The target is a bacterial toluene tolerance protein.

Target sequence: MISNYHRRMIMKRTLICLTAFGLLLSSGVQAMPGYGHSPAYRGGAATMQQEVGPGMILREGVTKLLKFMRQSDQQNPQKIAAFLETEIAPYFDFDYMADWAAGPMKRYMTEQQKAELGQQVKELLLGTLAKRLGDYNNQDVRFYRPRSSGRNEVKVRVGILQAGGYPANIDFRFYRSESGWKVFDVAANGNSALAYYRQHFSSKMRSQSPNRGYRR

Starting nanobody, numbered sequentially along its chain: DVQLVESGGGLVQPGGSLRLSCAYSGSTYSLFYMDWYRQAPGKERELVAGIYLYSVSGADSTNYADSVKGRFTISRDSAKNTVYLQMNSLKPEDTAVYYCNAFDPDFLSPKDYWGQGTQVTVSS

A model of the two together, with the target as the first chain:
Amino acid sequence: MISNYHRRMIMKRTLICLTAFGLLLSSGVQAMPGYGHSPAYRGGAATMQQEVGPGMILREGVTKLLKFMRQSDQQNPQKIAAFLETEIAPYFDFDYMADWAAGPMKRYMTEQQKAELGQQVKELLLGTLAKRLGDYNNQDVRFYRPRSSGRNEVKVRVGILQAGGYPANIDFRFYRSESGWKVFDVAANGNSALAYYRQHFSSKMRSQSPNRGYRR
Amino acid sequence: DVQLVESGGGLVQPGGSLRLSCAYSGSTYSLFYMDWYRQAPGKERELVAGIYLYSVSGADSTNYADSVKGRFTISRDSAKNTVYLQMNSLKPEDTAVYYCNAFDPDFLSPKDYWGQGTQVTVSS
Repeated sequence: MISNYHRRMIMKRTLICLTAFGLLLSSGVQAMPGYGHSPAYRGGAATMQQEVGPGMILREGVTKLLKFMRQSDQQNPQKIAAFLETEIAPYFDFDYMADWAAGPMKRYMTEQQKAELGQQVKELLLGTLAKRLGDYNNQDVRFYRPRSSGRNEVKVRVGILQAGGYPANIDFRFYRSESGWKVFDVAANGNSALAYYRQHFSSKMRSQSPNRGYRR
Repeated sequence: DVQLVESGGGLVQPGGSLRLSCAYSGSTYSLFYMDWYRQAPGKERELVAGIYLYSVSGADSTNYADSVKGRFTISRDSAKNTVYLQMNSLKPEDTAVYYCNAFDPDFLSPKDYWGQGTQVTVSS
């Protein structure tokens, strides 16, 4: 009786995680041996591939994260940092996040100051993720349907499933950049990472302004 | 809960040196910024120096107010859960109460912590 319950829980986790492999299907277009295949198949002049949307991007990123967390070295801080830098950081647009975190103060910032803010936002967010990965306890995740949240902005929710409880919800906000959809904010429990960092940087920028001769 | 305790303040002659300490407790895995602020009588509190305690790059990052750059050095000893402010070439203008501040970048549990301060007096 108990063993059947545990098997069902494990099977549910596997089923949800495997939907991320849909990306492999986009590369095999011409496997149509056989009869009667029609003009739509011969529409080979249409070489357009469907652009990968935020939902698929998030599933890909979370799948990489879960795979890493199941490997034996997930508690090594150097391997966690390397993994986040190479495999997770590219999903984010830290320059865009820095622009947002600076808010009105960006008009007074040099290009060097903007680049430094982008690096600081990256460090704060990836550092928080690294800390939270050390506390990860192999919970299952649920992906929700993407929702438009404004001009060129899409929000994708992930639920972290807990035994006997309601999911803990994490919202990822995407915007359309020149290189595709990028994450620019993460929020949970009414707390936006970007809003939190903006409050912090605004306070420090006021205290350290190099142009102290004008109003802040 | 994080608690911050400053120490090392005192009276010193111009040109002298002091080292301030900020001991922190409650959290042993530190991903937050630690800053030194100061407040002179009749003035607003101002940032003096900051250090970023973060694990992704493996290196600390530091910053300084222009008025102390080259004279003050912020550092840390993670084994002792302590951040230091080495203050050299002290001037009467450095007279203030010095406060330690910690910013936790974990936006899932946002927190901001202040110590009670330590007095530094530079006078001939």

All structures and binding outcomes described here were computed, and none was measured in an experiment.

The first candidate combined P105L and D106Q in the binder's CDR3, and it ranked far worse than the starting design. Pro105 had rested against the target's Leu124 and made backbone hydrogen bonds to Thr128 and Tyr197, while Asp106 had touched Thr128 and formed a salt bridge with Arg132. The mutations removed a backbone constraint and a negative charge together. With no reliable placement for the variant, neither could be singled out, and the starting design remained the incumbent.

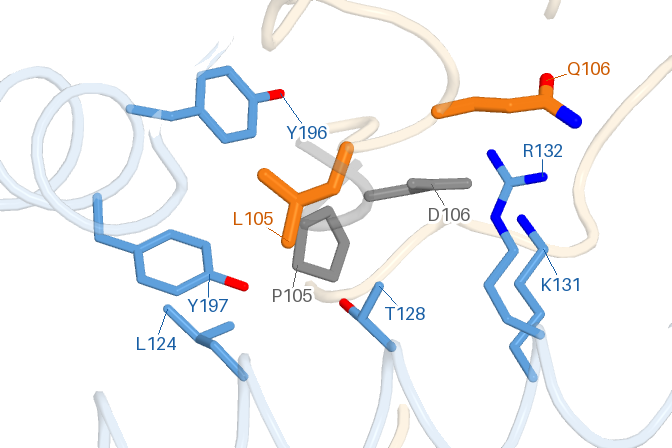
P105L and D106Q laid onto the starting pose, with old side chains in gray, new ones in orange and target residues, including Leu124, Thr128 and Arg132, in blue. Dashes in these pictures mark polar contacts in a single prediction; the text follows the consensus of the predictions, so the two can differ.

With L31K in CDR1 and F107Y in CDR3, predicted affinity was much lower. The binder's Leu31 had lain against target Gly127 and Lys131, and Phe107 had been surrounded by the target's Thr128, Val186, Ala187, Ser192, Ala193 and Tyr196. The new pose was uncertain. A lysine may have been repelled by Lys131, or the tyrosine hydroxyl may have fitted poorly into a snug site, but the pair did not separate these possibilities.

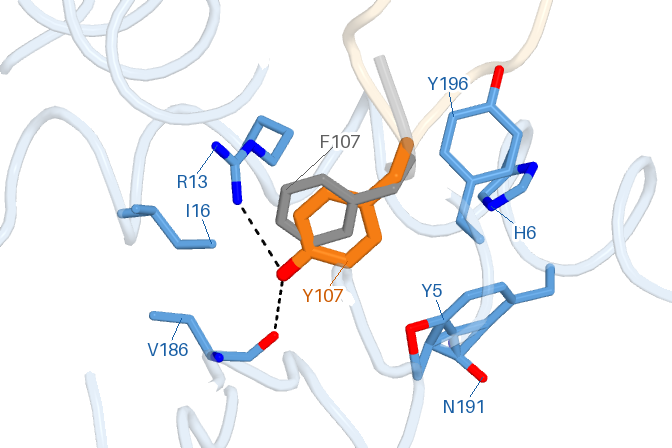
F107Y with target residues including Val186, Asn191 and Tyr196.

F103V, in CDR3, was predicted to bind more weakly. The phenylalanine had packed against the rings of the target's Tyr196 and His200. Valine is also hydrophobic but was probably too short to cover them, although its contacts could not be assigned with confidence.

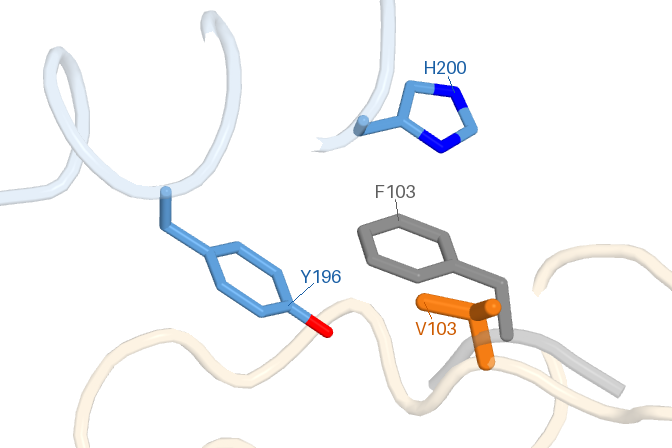
F103V with target Tyr196 and His200.

The CDR3 mutation D106W was predicted to destabilize the complex severely. It replaced the aspartate that had paired with target Arg132 and touched Thr128 with a large, neutral ring system. No dependable pose emerged, so lost charge pairing and crowding were both plausible causes.

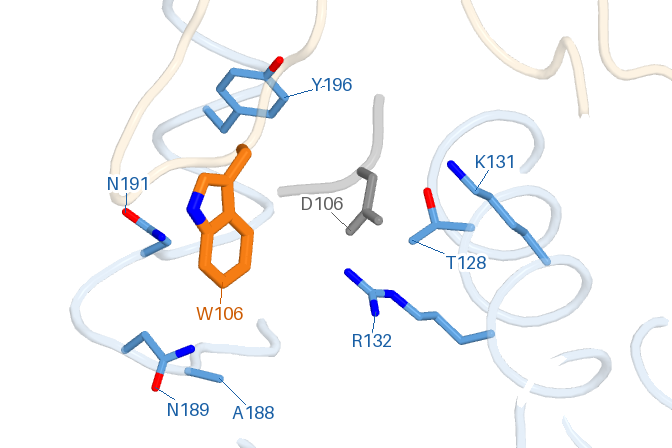
D106W laid onto the starting pose, with target residues including Thr128, Lys131 and Arg132.

Two CDR1 mutations, Y29H and L31H, left the ranking about the same. Both histidines lay against the target's Lys131, as the original residues had, although position 31 no longer reached Gly127. This part of the interface appeared to accept different side chains. The mutations were not carried forward.

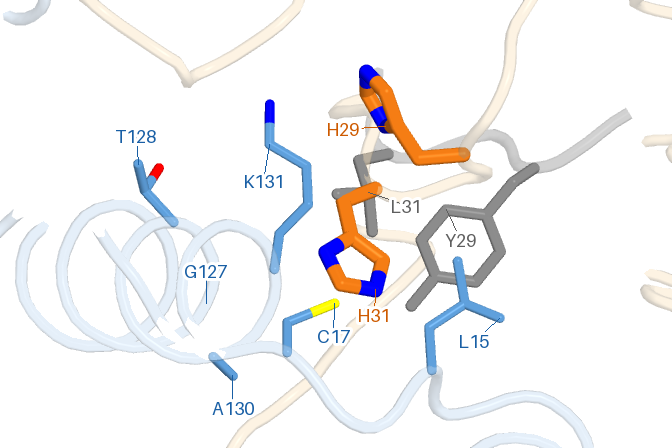
Y29H and L31H with target residues including Gly127, Ala130 and Lys131.

A candidate carrying D35T in CDR1 and D104V in CDR3 ranked lower than the incumbent. The binder's Asp35 had formed a salt bridge with target Lys204, and Asp104 had made a backbone hydrogen bond to target Tyr196. Threonine cannot supply the charge, and a branched valine could have altered the loop's shape. The variant's placement was unreliable, and the share of each mutation remained unknown.

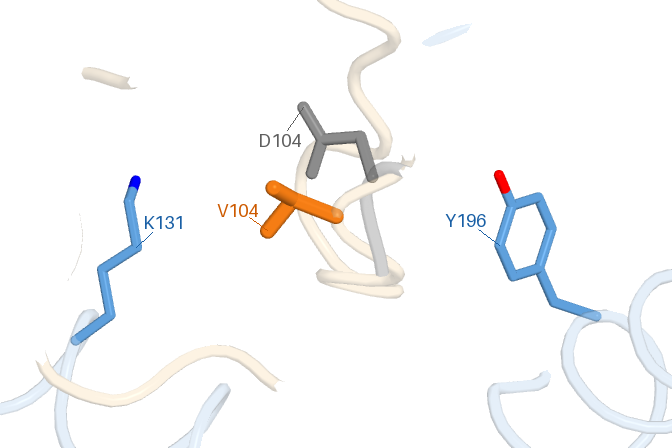
D104V with target Lys131 and Tyr196.

Predicted affinity was lower for F103D in CDR3. A small, charged side chain replaced the ring that had met the target's Tyr196 and His200, and the resulting pose was doubtful. Since valine had also done worse here, the loss of the broad aromatic surface was a likelier common cause than charge alone.

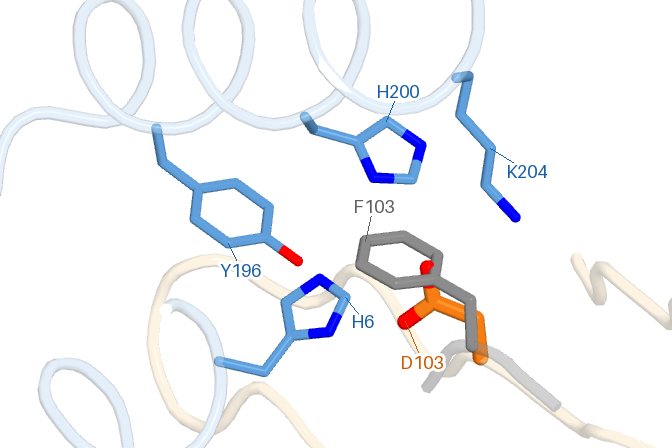
F103D with target residues including Tyr196, His200 and Lys204.

S109N, in CDR3, made essentially no difference to predicted binding. The serine had only grazed the target's Arg132, and the asparagine found no consistent partner in a shifted pose. The side chain seemed to contribute little in either form, and the incumbent kept its serine.

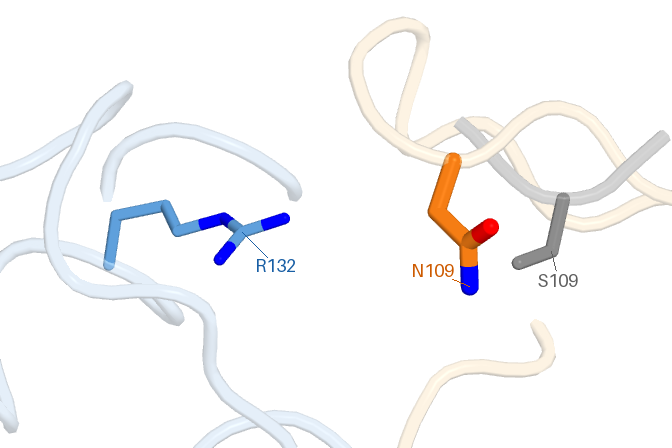
S109N with target Arg132.

At the neighboring position, L108D ranked far lower. Leucine had packed against the target's Arg132 and Ala188. An aspartate might be expected to pair with that arginine, but no trustworthy complex was obtained. Arginine also offers a long hydrocarbon stem, and the result suggested that nonpolar packing mattered more here than another negative charge.

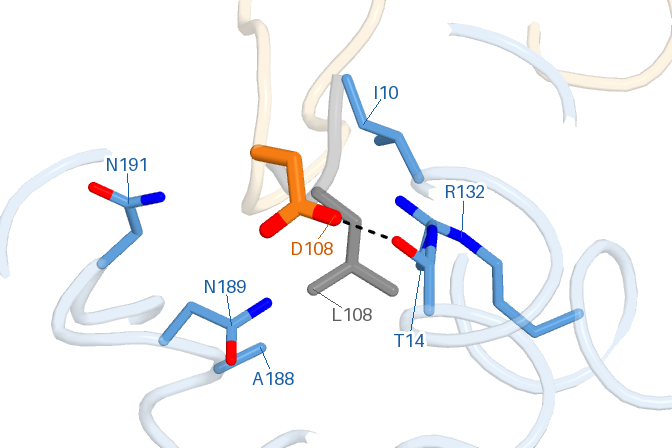
L108D with target residues including Arg132, Ala188 and Asn189.

The CDR2 mutation Y52K was predicted to bind more tightly. Tyrosine had packed against and hydrogen-bonded to the target's Gln120, whereas lysine formed a salt bridge with Glu123, about one helical turn along. The pose also shifted. The binder's Phe32 gained contact with target Leu124, and framework Leu47 met target Ser207 through both packing and a hydrogen bond between backbones. The gain could have come from the charge pair, the repositioning or both. This candidate became the incumbent.

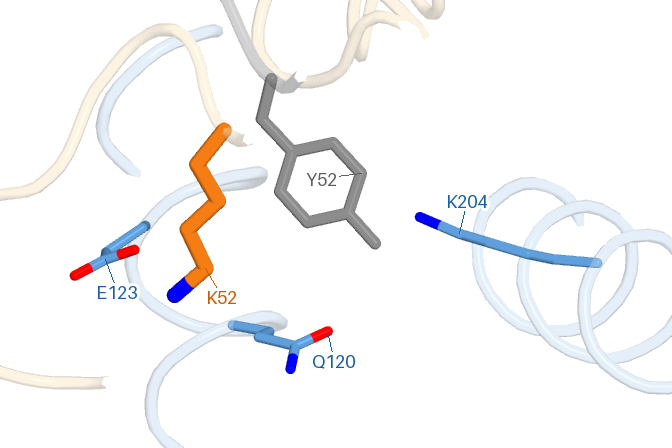
Y52K with target Gln120, Glu123 and Lys204.

Added to that design, F32N in CDR1 ranked higher. Phenylalanine had lain against the target's Glu123 and Leu124, while asparagine held no steady contact. The binder moved again, bringing its Tyr54 against Glu123. Its Lys52 lost the salt bridge to Glu123 and ended up near the like-charged target Lys204, and its Asp104 lost a salt bridge to target Lys131. These mostly unfavorable-looking changes did not explain the improvement. F32N was carried forward alongside Y52K.

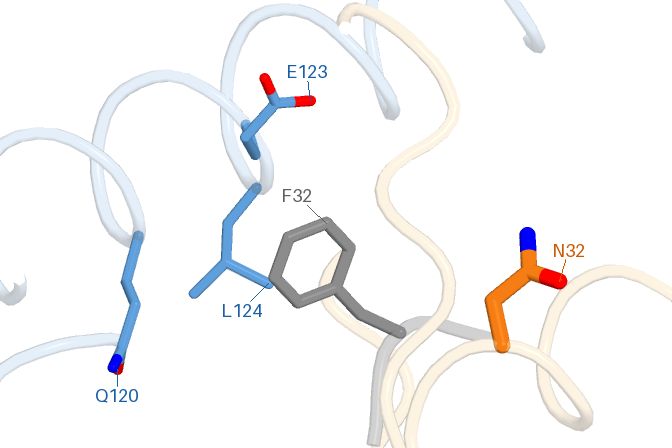
F32N with target Gln120, Glu123 and Leu124.

P105L alone, made in the new incumbent, was predicted to destabilize the complex greatly. The CDR3 proline had still been packed against target Leu124, with backbone hydrogen bonds to Thr128 and Tyr197, and the leucine variant could not be placed reliably. Proline's ring probably held the loop in a shape suited to those bonds. In this background, the mutation was damaging without any change to the binder's Asp106.

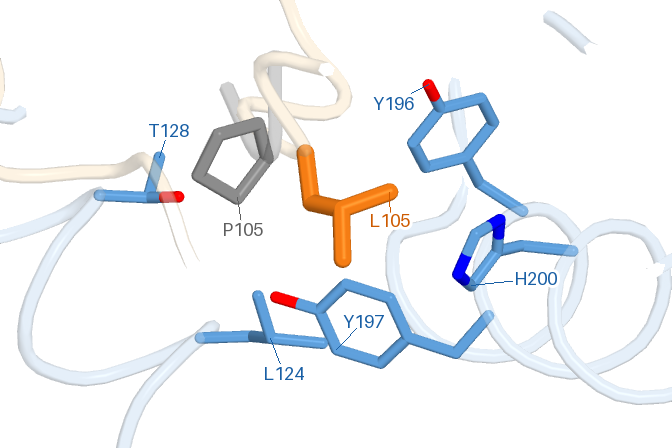
P105L with target residues including Leu124, Thr128 and Tyr197.

The candidate with F103L was predicted to bind far more weakly. In the incumbent, this CDR3 phenylalanine touched the target's Leu124, Tyr196, Tyr197 and His200, spanning two helical segments. Leucine kept much of the hydrophobic bulk but gave no convincing pose. Together with valine and aspartate, it suggested that the site needed the reach and flat face of an aromatic ring.

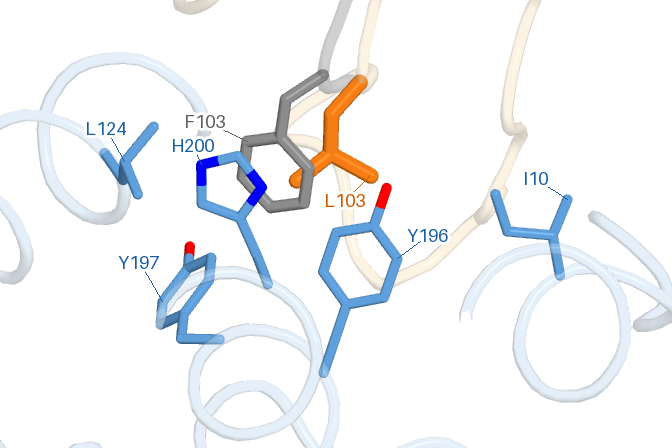
F103L with target residues including Leu124, Tyr196, Tyr197 and His200.

Together, K52F and V56S in CDR2 were predicted to stabilize the complex. Lys52 had been sitting near the target's Lys204; phenylalanine removed that meeting of like charges and packed against Gln120, Glu123 and Leu124. Val56 had contacted target Glu85, whereas serine only brushed Glu123. The binder's Tyr54 also gained contact with target Gln119, and framework Ser61 gained a hydrogen bond to target Glu116. Once the lysine had lost its acidic partner, a neutral ring plausibly suited the position better, but neither mutation was tested alone. Both entered the incumbent.

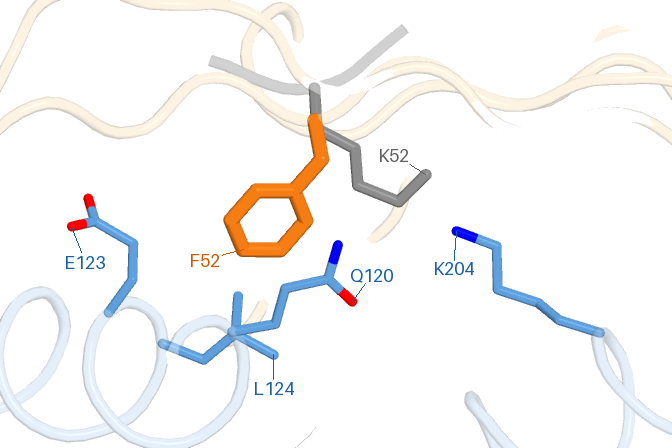
K52F with target Gln120, Glu123, Leu124 and Lys204.

When P105L was made in this background, it ranked far worse. The proline had retained its packing with target Leu124 and its backbone hydrogen bonds to Thr128 and Tyr197, and leucine again left the pose unresolved. The changes in CDR2 had apparently not reduced the dependence on this part of CDR3, and the proline stayed.

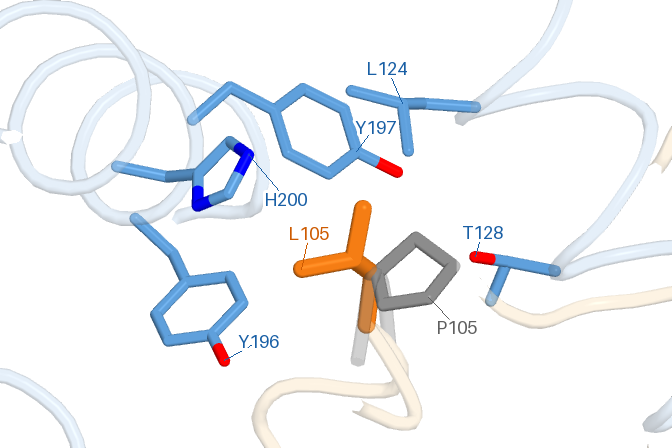
P105L with target Leu124, Thr128, Tyr196, Tyr197 and His200.

The best design overall carried F32N, Y52F and V56S relative to the start, with position 52 having passed through lysine. It ranked far better than the starting nanobody, and its interface was predicted with confidence.

Final sequence: DVQLVESGGGLVQPGGSLRLSCAYSGSTYSLNYMDWYRQAPGKERELVAGIFLYSSSGADSTNYADSVKGRFTISRDSAKNTVYLQMNSLKPEDTAVYYCNAFDPDFLSPKDYWGQGTQVTVSS

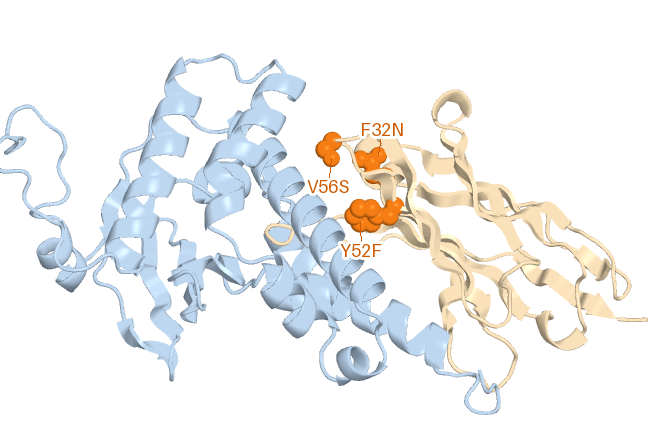
The whole final complex, with the target in pale blue, the binder in pale orange and side chains that differ from the start as orange spheres.

Against this target, the predictions favored keeping the core of CDR3 intact. That meant an aromatic Phe103 against the target's Leu124, Tyr196, Tyr197 and His200, and a rigid Pro105 with backbone hydrogen bonds to target Thr128 and Tyr197. It also meant an acidic Asp106, paired in the final complex with target Lys131 and Arg132, and a nonpolar Leu108 against target Arg132 and Ala188. The binder's Phe107, nestled among target residues including Val186, Ala193 and Tyr196, and its Asp35, paired with target Lys204, also looked worth keeping, although each was changed only alongside another mutation. The predictions disfavored smaller, nonaromatic residues at binder position 103, leucine at 105, tryptophan at 106 and aspartate at 108.

The predicted gains came from CDR1 and CDR2, where they faced the target helix running through Glu116 to Leu124. The favored combination was a polar asparagine at binder position 32, a phenylalanine at 52 lying across target Gln120, Glu123 and Leu124, and a small serine at 56. Lysine at 52 had helped in a pose where it reached Glu123, so its value probably depended on how the binder sat. Binder positions 29, 31 and 109 accepted the mutations Y29H, L31H and S109N with no clear predicted gain or loss.